The target is an exonuclease from Mycobacteriales, possibly a single domain of it. The site combines a helical face, where acidic residues surround nonpolar ones, with an adjoining β-strand and nearby loops.

Target sequence: MRTDSIRARRARDRRSRGLRSPLLPQSVPAWMSRADEFDAVVIEAIAEIDAKWHDQLRELNIAVDDVPRMLPIDPSTIQWPAEVSADRAVPLARLIPASVDAEGNWTRAQVVVFRRPLELRSRDRDDLADLLREVLIEQVATYLGIDEDTVENGPG

Starting nanobody: QLQLVESGGGLVQPGGSLRLSCEASGFTVSNAYNGWYRQAPGKQRELVAFILTSGSTSYADSVKGRFTISRDNAKNTVYLQMNSLRPEDTAIYYCATIDREGGEFTIFRIYWGKGTPVTVSS

The predicted pose of the binder on its target:
């Protein structure tokens, strides 16, 4: 049940949160920069999913961009397609499907996560990890054509 | 051709030590995120330790103080020193590398080794 699944996963519903204070505390640990911290969280989330689905994800790139490059042109169309994970009008992640470029070369599918919106919606590292996992699972599910619970639990 | 070859696993008694090695070819370990993961039968693969390009390290709580990840850039090899081993450390240990490609997007690609089994039993 769509509505019940959303309500039962409160930690996974954090996408509707408004803007927050900066993700990292003012006293960031000296051994890890802000860039290293975000990358570490992304890598942990990617590795968790890839460990379960490696063979099926061979042709999928996971990518990070700082800000979305696709905003709704018309406010009345704030309903995003399945290939976009968003908090209202703000994309958090998107799936760019595999395609053939103008020269006939095949390009890999990509799941792109957007760093700035994700950081602004996360209070700390654990919040960021939960949100990243949620949006990655959504777009991997879209890529594989299966439901999110299956992605989260693995193929068998 | 990117390859990761793990070695150093085996059978060991509780309290013992093992050193796992992961030799990389086709890329430079200092330019990537490197980690060790483990998977016991019937369980999900879990992170054990990782080392970032900066040299910063992190460990799972269950192994902190007992395991040490390190890297030898000259040998293009990542190590996991495992001390004070316990039966619950029994698993197949996988080396993982996440290659980073710069540009308009930062792209992460994960490469897994085939795994090396570690059994801790009396």
């Amino acid at each position: 049940m769509r509505t019940d699944s959303i309500r039962a996963r409160r930690a996974r519903d954090r996408r509707s949160r408004g803007l927050r204070s900066p993700l990292l505390p003012q006293s960031v640990p000296a051994w890890m920069s802000r860039a290293d911290e975000f990358d570490a969280v992304v890598i942990e989330a990617i590795a968790e999913i890839d460990a379960k689905w490696h063979d099926q994800l061979r042709e999928l790139n996971i990518a990070v961009d700082d800000v979305p490059r696709m905003l709704p042109i018309d406010p009345s169309t704030i309903q995003w397609p399945a290939e976009v994970s968003a908090d209202r009008a703000v994309p958090l992640a998107r799936l760019i499907p595999a395609s053939v470029d103008a020269e006939g070369n095949w390009t890999r599918a990509q799941v792109v996560v957007f760093r700035r919106p994700l950081e602004l919606r996360s209070r700390d590292r654990d919040d960021l990890a939960d949100l990243l996992r949620e949006v990655l699972i959504e777009q991997v599910a879209t890529y594989l054509g299966i439901d999110e619970d299956t992605v989260e639990n693995g193929p068998g | 051709q990117l390859q990761l070859v793990e070695s150093g696993g085996g059978l060991v008694q509780p309290g013992g030590s093992l050193r796992l090695s992961c030799e990389a070819s086709g890329f430079t370990v200092s330019n990537a995120y490197n980690g060790w993961y483990r998977q016991a039968p019937g369980k999900q693969r879990e992170l054990v330790a990782f080392i970032l390009t900066s040299g910063s390290t992190s460990y799972a709580d269950s192994v902190k103080g007992r395991f040490t990840i390190s890297r030898d850039n000259a040998k293009n090899t990542v190590y996991l020193q495992m001390n004070s081993l316990r039966p619950e450390d029994t698993a197949i240990y996988y080396c993982a590398t996440i290659d980073r490609e710069g540009g308009e997007f930062t792209i992460f690609r994960i490469y897994w080794g085939k795994g090396t089994p570690v059994t801790v039993s009396s």

The starting nanobody, our first incumbent, lays CDR1, CDR2 and part of its framework against the helical face, while CDR3 pairs with the strand through backbone hydrogen bonds. Numbering is sequential along each chain and follows no antibody scheme. All structures and binding effects here are computed, not measured.

## Mutant 1: F105P

F105P leaves predicted affinity about the same, so the incumbent stays. In CDR3, Phe105 rests on the target's Ala63, Asp65 and Val112. Proline gives up Val112, and neighboring Glu104 loses its salt bridge to target Arg69, while the binder's Phe50 gains target Glu44. The aromatic ring seems dispensable.

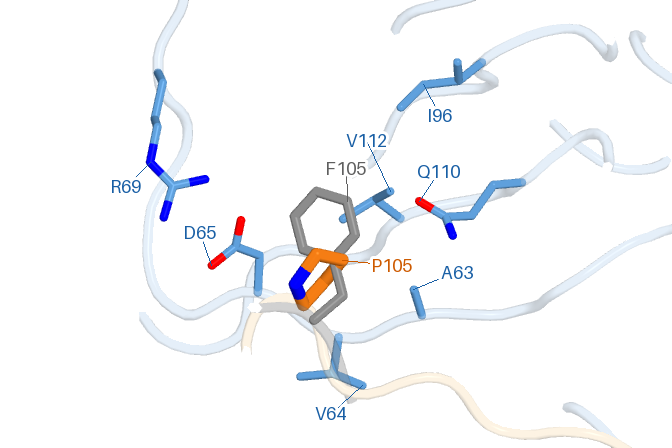
F105P, with the old side chain gray, the new one orange, and target residues including Ala63, Asp65 and Val112 blue. Throughout, dashed lines are the polar contacts of just the one model drawn; the text counts only contacts that most of the models share.

## Mutant 2: Y33D

The Y33D mutant is expected to be a weaker binder. Tyr33 in CDR1 covers the target's Ile43, whereas aspartate pairs with target Arg10. The pose shifts, and the framework trades contacts with target Ala47, Ala51 and Lys52 for others. The salt bridge apparently cannot repay the disturbed packing.

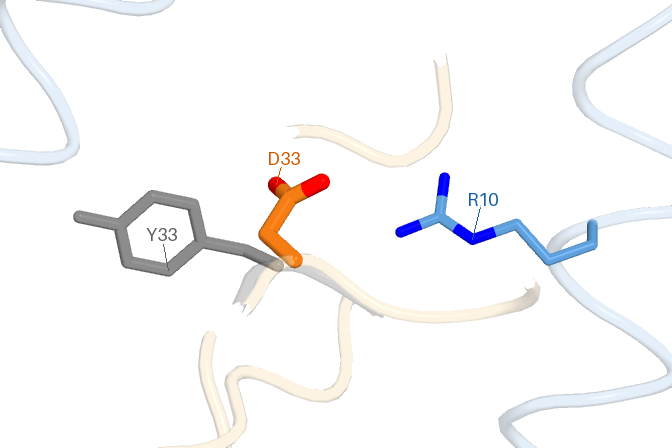
Y33D beside target Arg10, with the old binder laid onto the new pose.

## Mutant 3: E104P

Predicted affinity is lower with E104P. Glu104 in CDR3 lies against the target's Arg69 and forms a salt bridge with it, while proline only grazes target Asp65. Contacts with target Lys52 and Asn61 also disappear. Losing the charge pair may contribute, as may proline's constraint on the loop.

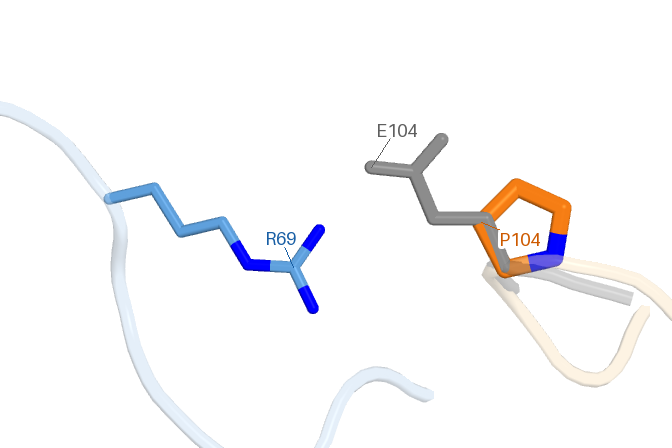
E104P beside target Arg69.

## Mutant 4: S54I

S54I, in CDR2, lowers predicted affinity. Serine just brushes the target's Asp36, and isoleucine settles against target Trp31. Added nonpolar contact would ordinarily help, so the contacts do not explain this result.

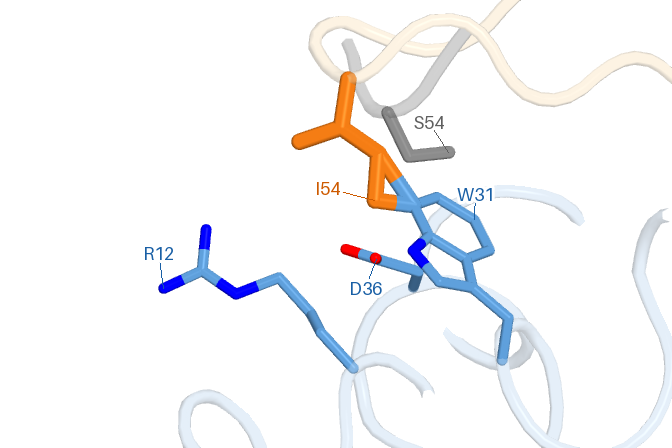
S54I with target Arg12, Trp31 and Asp36.

## Mutant 5: I107Q

With I107Q, the nanobody is expected to be a weaker binder. Ile107 in CDR3 leans on the target's Asn61, and glutamine replaces that contact with a hydrogen bond to target Gln110. A β-branched residue favors extended backbone, so isoleucine may better support the strand pairing on either side of it.

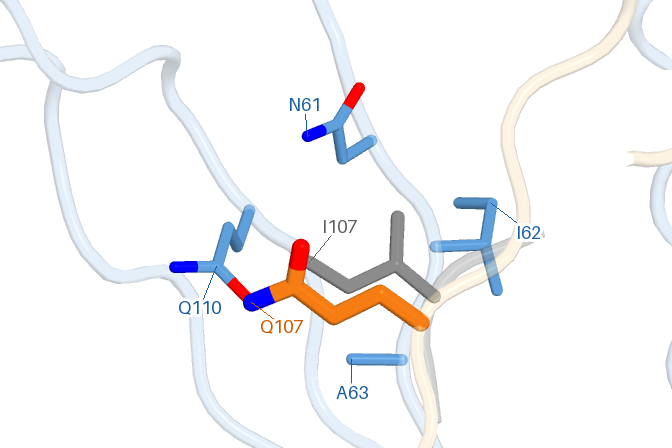
I107Q with target Asn61, Ile62, Ala63 and Gln110.

## Mutant 6: F50M

F50M makes no appreciable difference to predicted affinity and is not kept. Phe50 in CDR2 touches the target's Ala40, whereas methionine reaches Ile43 on the same helix. The binder's Tyr33 also gains a hydrogen bond to target Asp36. One nonpolar contact seems to stand in for another.

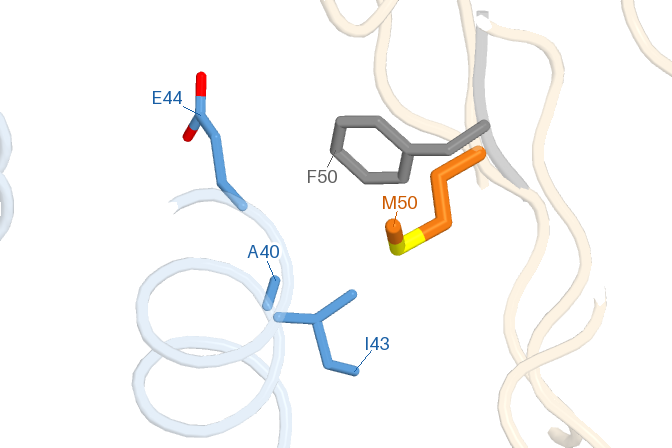
F50M with target Ala40, Ile43 and Glu44.

## Mutant 7: I107W

Predicted affinity is far lower for I107W. Isoleucine sits against the target's Asn61, but the mutant cannot be placed reliably on the target, so its contacts are unknown. The indole may be too bulky beside the paired strands, though that is conjecture.

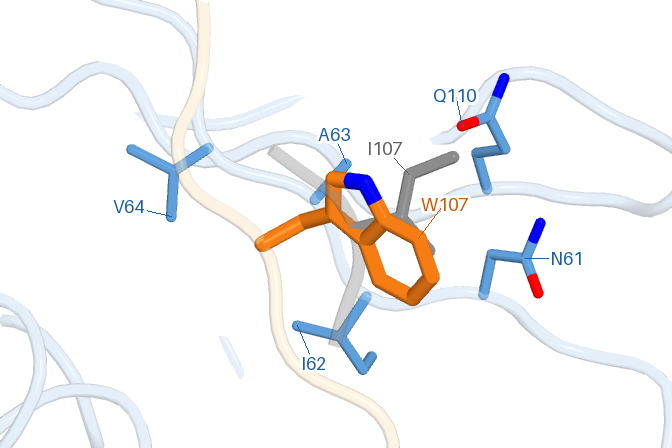
I107W laid onto the earlier design's pose, near target Asn61, Ala63 and Gln110.

## Mutant 8: F50I

The F50I mutant is expected to bind about as well as the incumbent, which stays. Like methionine, isoleucine moves this position's contact from the target's Ala40 to Ile43. This part of the helix appears to accept hydrophobic side chains of quite different shapes.

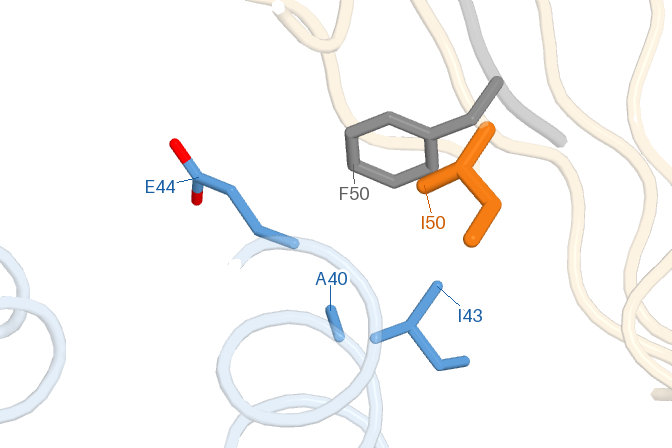
F50I with target Ala40, Ile43 and Glu44.

## Mutant 9: F105K

With F105K, predicted affinity is essentially unchanged, and phenylalanine stays. Lysine lets go of the target's Ala63 and Val112, remains against Asp65 and hydrogen-bonds to Gln110. The binder's Arg109 loses its hydrogen bond to target Asn61. Gains and losses presumably cancel at a position that tolerates even a charge.

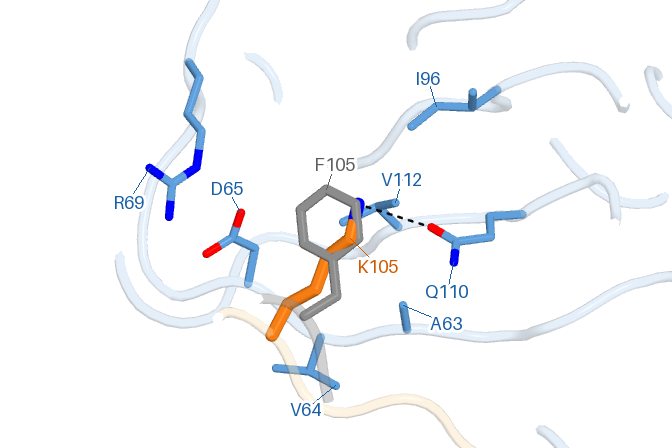
F105K with target Ala63, Asp65, Gln110 and Val112.

## Mutant 10: S56M

S56M is expected to give a weaker binder. Ser56 in CDR2 touches the target's Trp31 and hydrogen-bonds to its backbone. Methionine spreads over target Trp31 and Met32 but has no hydroxyl, which suggests that the hydrogen bond is worth more than the extra packing.

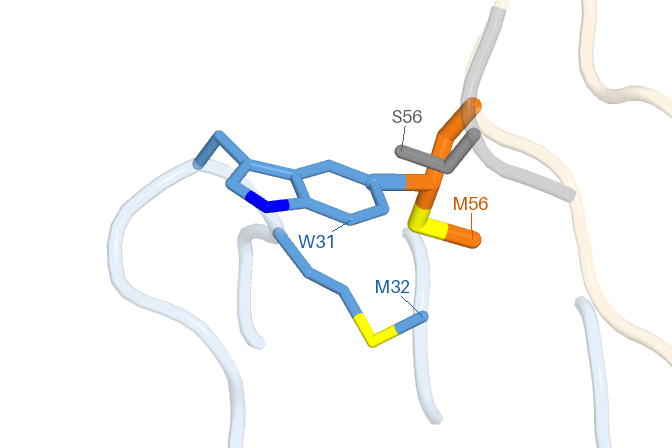
S56M with target Trp31 and Met32.

## Mutant 11: F108W

Predicted affinity is far higher with F108W, and this mutant becomes the incumbent. Phe108 in CDR3 sits between the target's helix and strand, against Asp39, Val42, Ile43, Ile46 and Val64. Tryptophan preserves the backbone hydrogen bond to target Ile62 and now packs against that residue in place of Ile46. The larger ring probably fills this mostly hydrophobic groove better. Framework contacts also rearrange around target Ala47, Ala51 and His54.

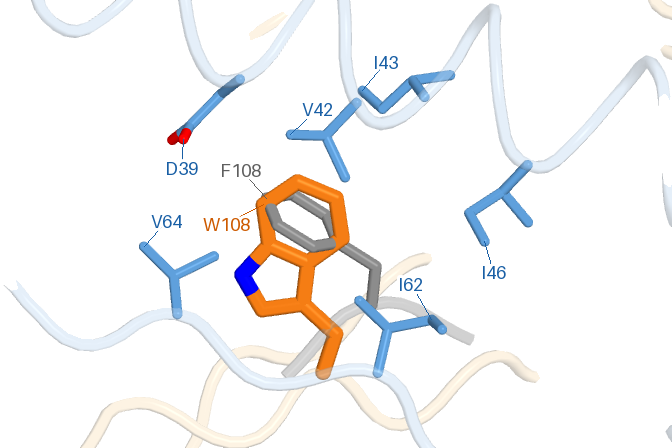
F108W among target Asp39, Val42, Ile43, Ile46, Ile62 and Val64.

## Mutant 12: W108M

Against the new incumbent, W108M is expected to be a much weaker binder. Methionine retains the backbone hydrogen bond and the target's Asp39, Val42 and Ile43, but loses the packing against Ile62 and Val64 on the strand. A broad, rigid ring seems necessary to span both walls of the groove.

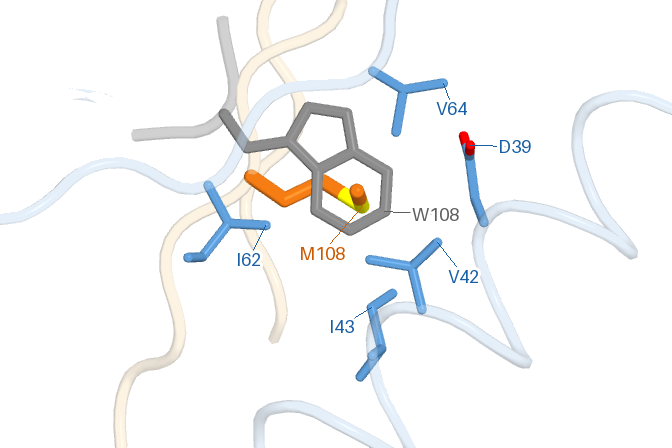
W108M among target Asp39, Val42, Ile43, Ile62 and Val64.

## Mutant 13: Y33K

Y33K has lower predicted affinity. In the current incumbent, Tyr33 lies against the target's Asp39 and Ile43 and hydrogen-bonds to the aspartate. Lysine touches both and forms a salt bridge instead, while CDR3 loses some packing on target Ile96 and Gln110. With either charge unfavorable here, the ring's cover of Ile43 plausibly matters more than an ion pair.

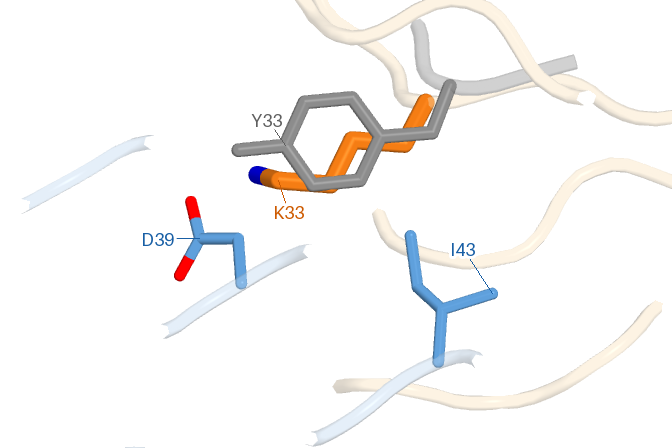
Y33K with target Asp39 and Ile43.

## Mutant 14: F50Y

Predicted affinity holds roughly steady with F50Y, which is not carried forward. Phe50 now contacts the target's Ala40, Ile43 and Glu44. Tyrosine keeps these and adds a hydrogen bond to Glu44, perhaps only repaying the cost of taking both groups away from water.

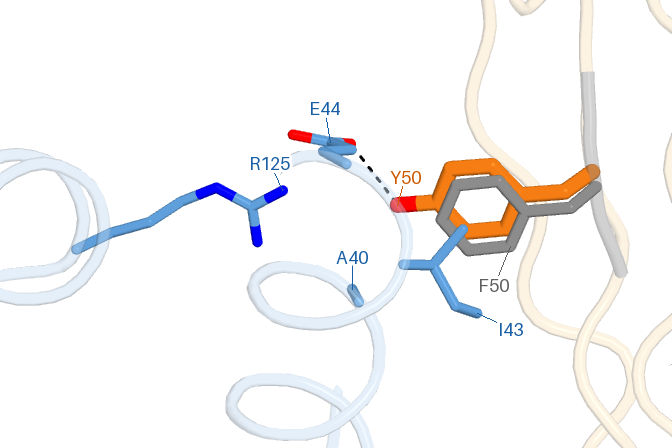
F50Y with target Ala40, Ile43, Glu44 and Arg125.

## Mutant 15: S56R

A far weaker binder is expected from S56R. In this incumbent, Ser56 touches the target's Met32 and hydrogen-bonds to both Asp36 and the Trp31 backbone. Arginine exchanges all of that for a salt bridge to target Glu37. As with methionine, a long side chain seems unable to replace serine's close polar fit.

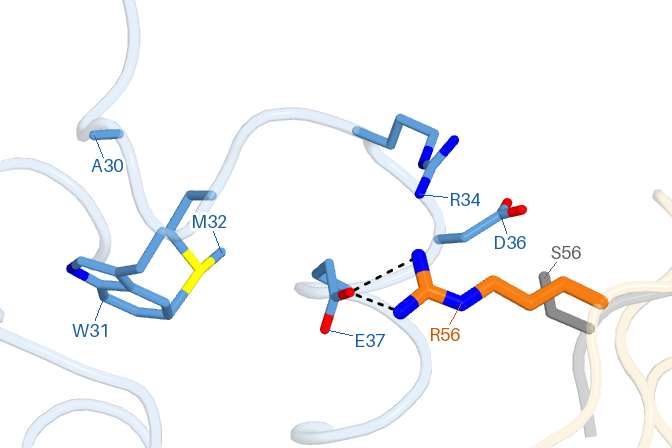
S56R with target Trp31, Met32, Asp36 and Glu37.

## Mutant 16: F105P

Made alongside Trp108, F105P gives higher predicted affinity and becomes the incumbent. Phe105 here contacts the target's Ala63, Asp65, Ile96, Gln110 and Val112. Proline keeps only Ala63, Asp65 and Val112, so contacts alone do not explain the gain. It may stiffen the loop next to the paired strand. Unlike in mutant 1, the Val112 contact and the salt bridge to target Arg69 both survive.

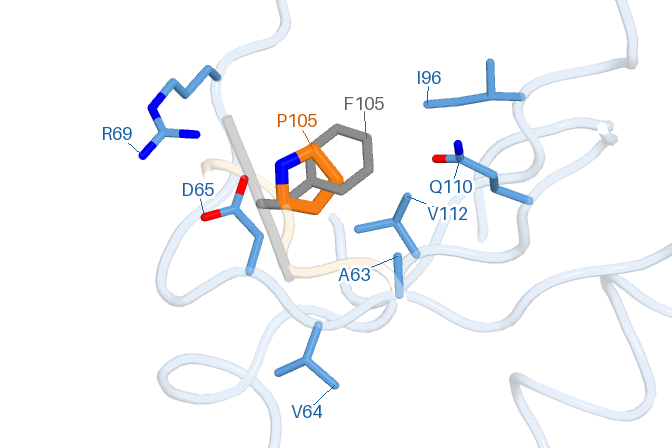
F105P with target Ala63, Asp65, Ile96, Gln110 and Val112.

## What the target asks of a binder

The best design is F105P+F108W, expected to be a far stronger binder than the starting nanobody, and its modelled interface is confident.

Final sequence: QLQLVESGGGLVQPGGSLRLSCEASGFTVSNAYNGWYRQAPGKQRELVAFILTSGSTSYADSVKGRFTISRDNAKNTVYLQMNSLRPEDTAIYYCATIDREGGEPTIWRIYWGKGTPVTVSS

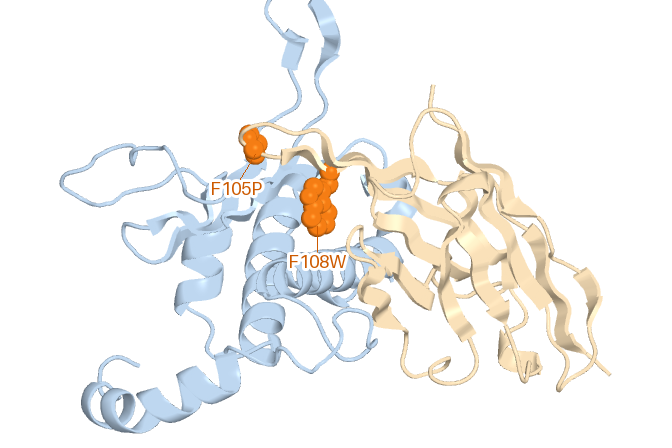
The final complex, with the target pale blue, the binder pale orange and the F105P+F108W side chains as orange spheres.

Above all, the predictions favor a large aromatic residue at binder position 108, with tryptophan bridging the target's Val42 and Ile43 on the helix and Ile62 and Val64 on the strand. Backbone hydrogen bonds from the binder's Thr106 and Trp108 hold CDR3 along that strand. Nearby, they favor isoleucine at 107 over glutamine or tryptophan, and glutamate over proline at 104, facing target Arg69. Proline at 105 helps only once Trp108 is present, so a neutral substitution can deserve another try after its surroundings change.

Outside CDR3, the predictions favor tyrosine at binder position 33, over target Ile43, and small polar serines at 54 and 56, near target Asp36. Position 50 accepts a range of hydrophobic or aromatic side chains. They disfavor a charge at 33, bulk at 54 or 56, and a slim, flexible side chain at 108. Although the site is acidic, they also disfavor giving up a well-seated ring or hydroxyl for a new salt bridge.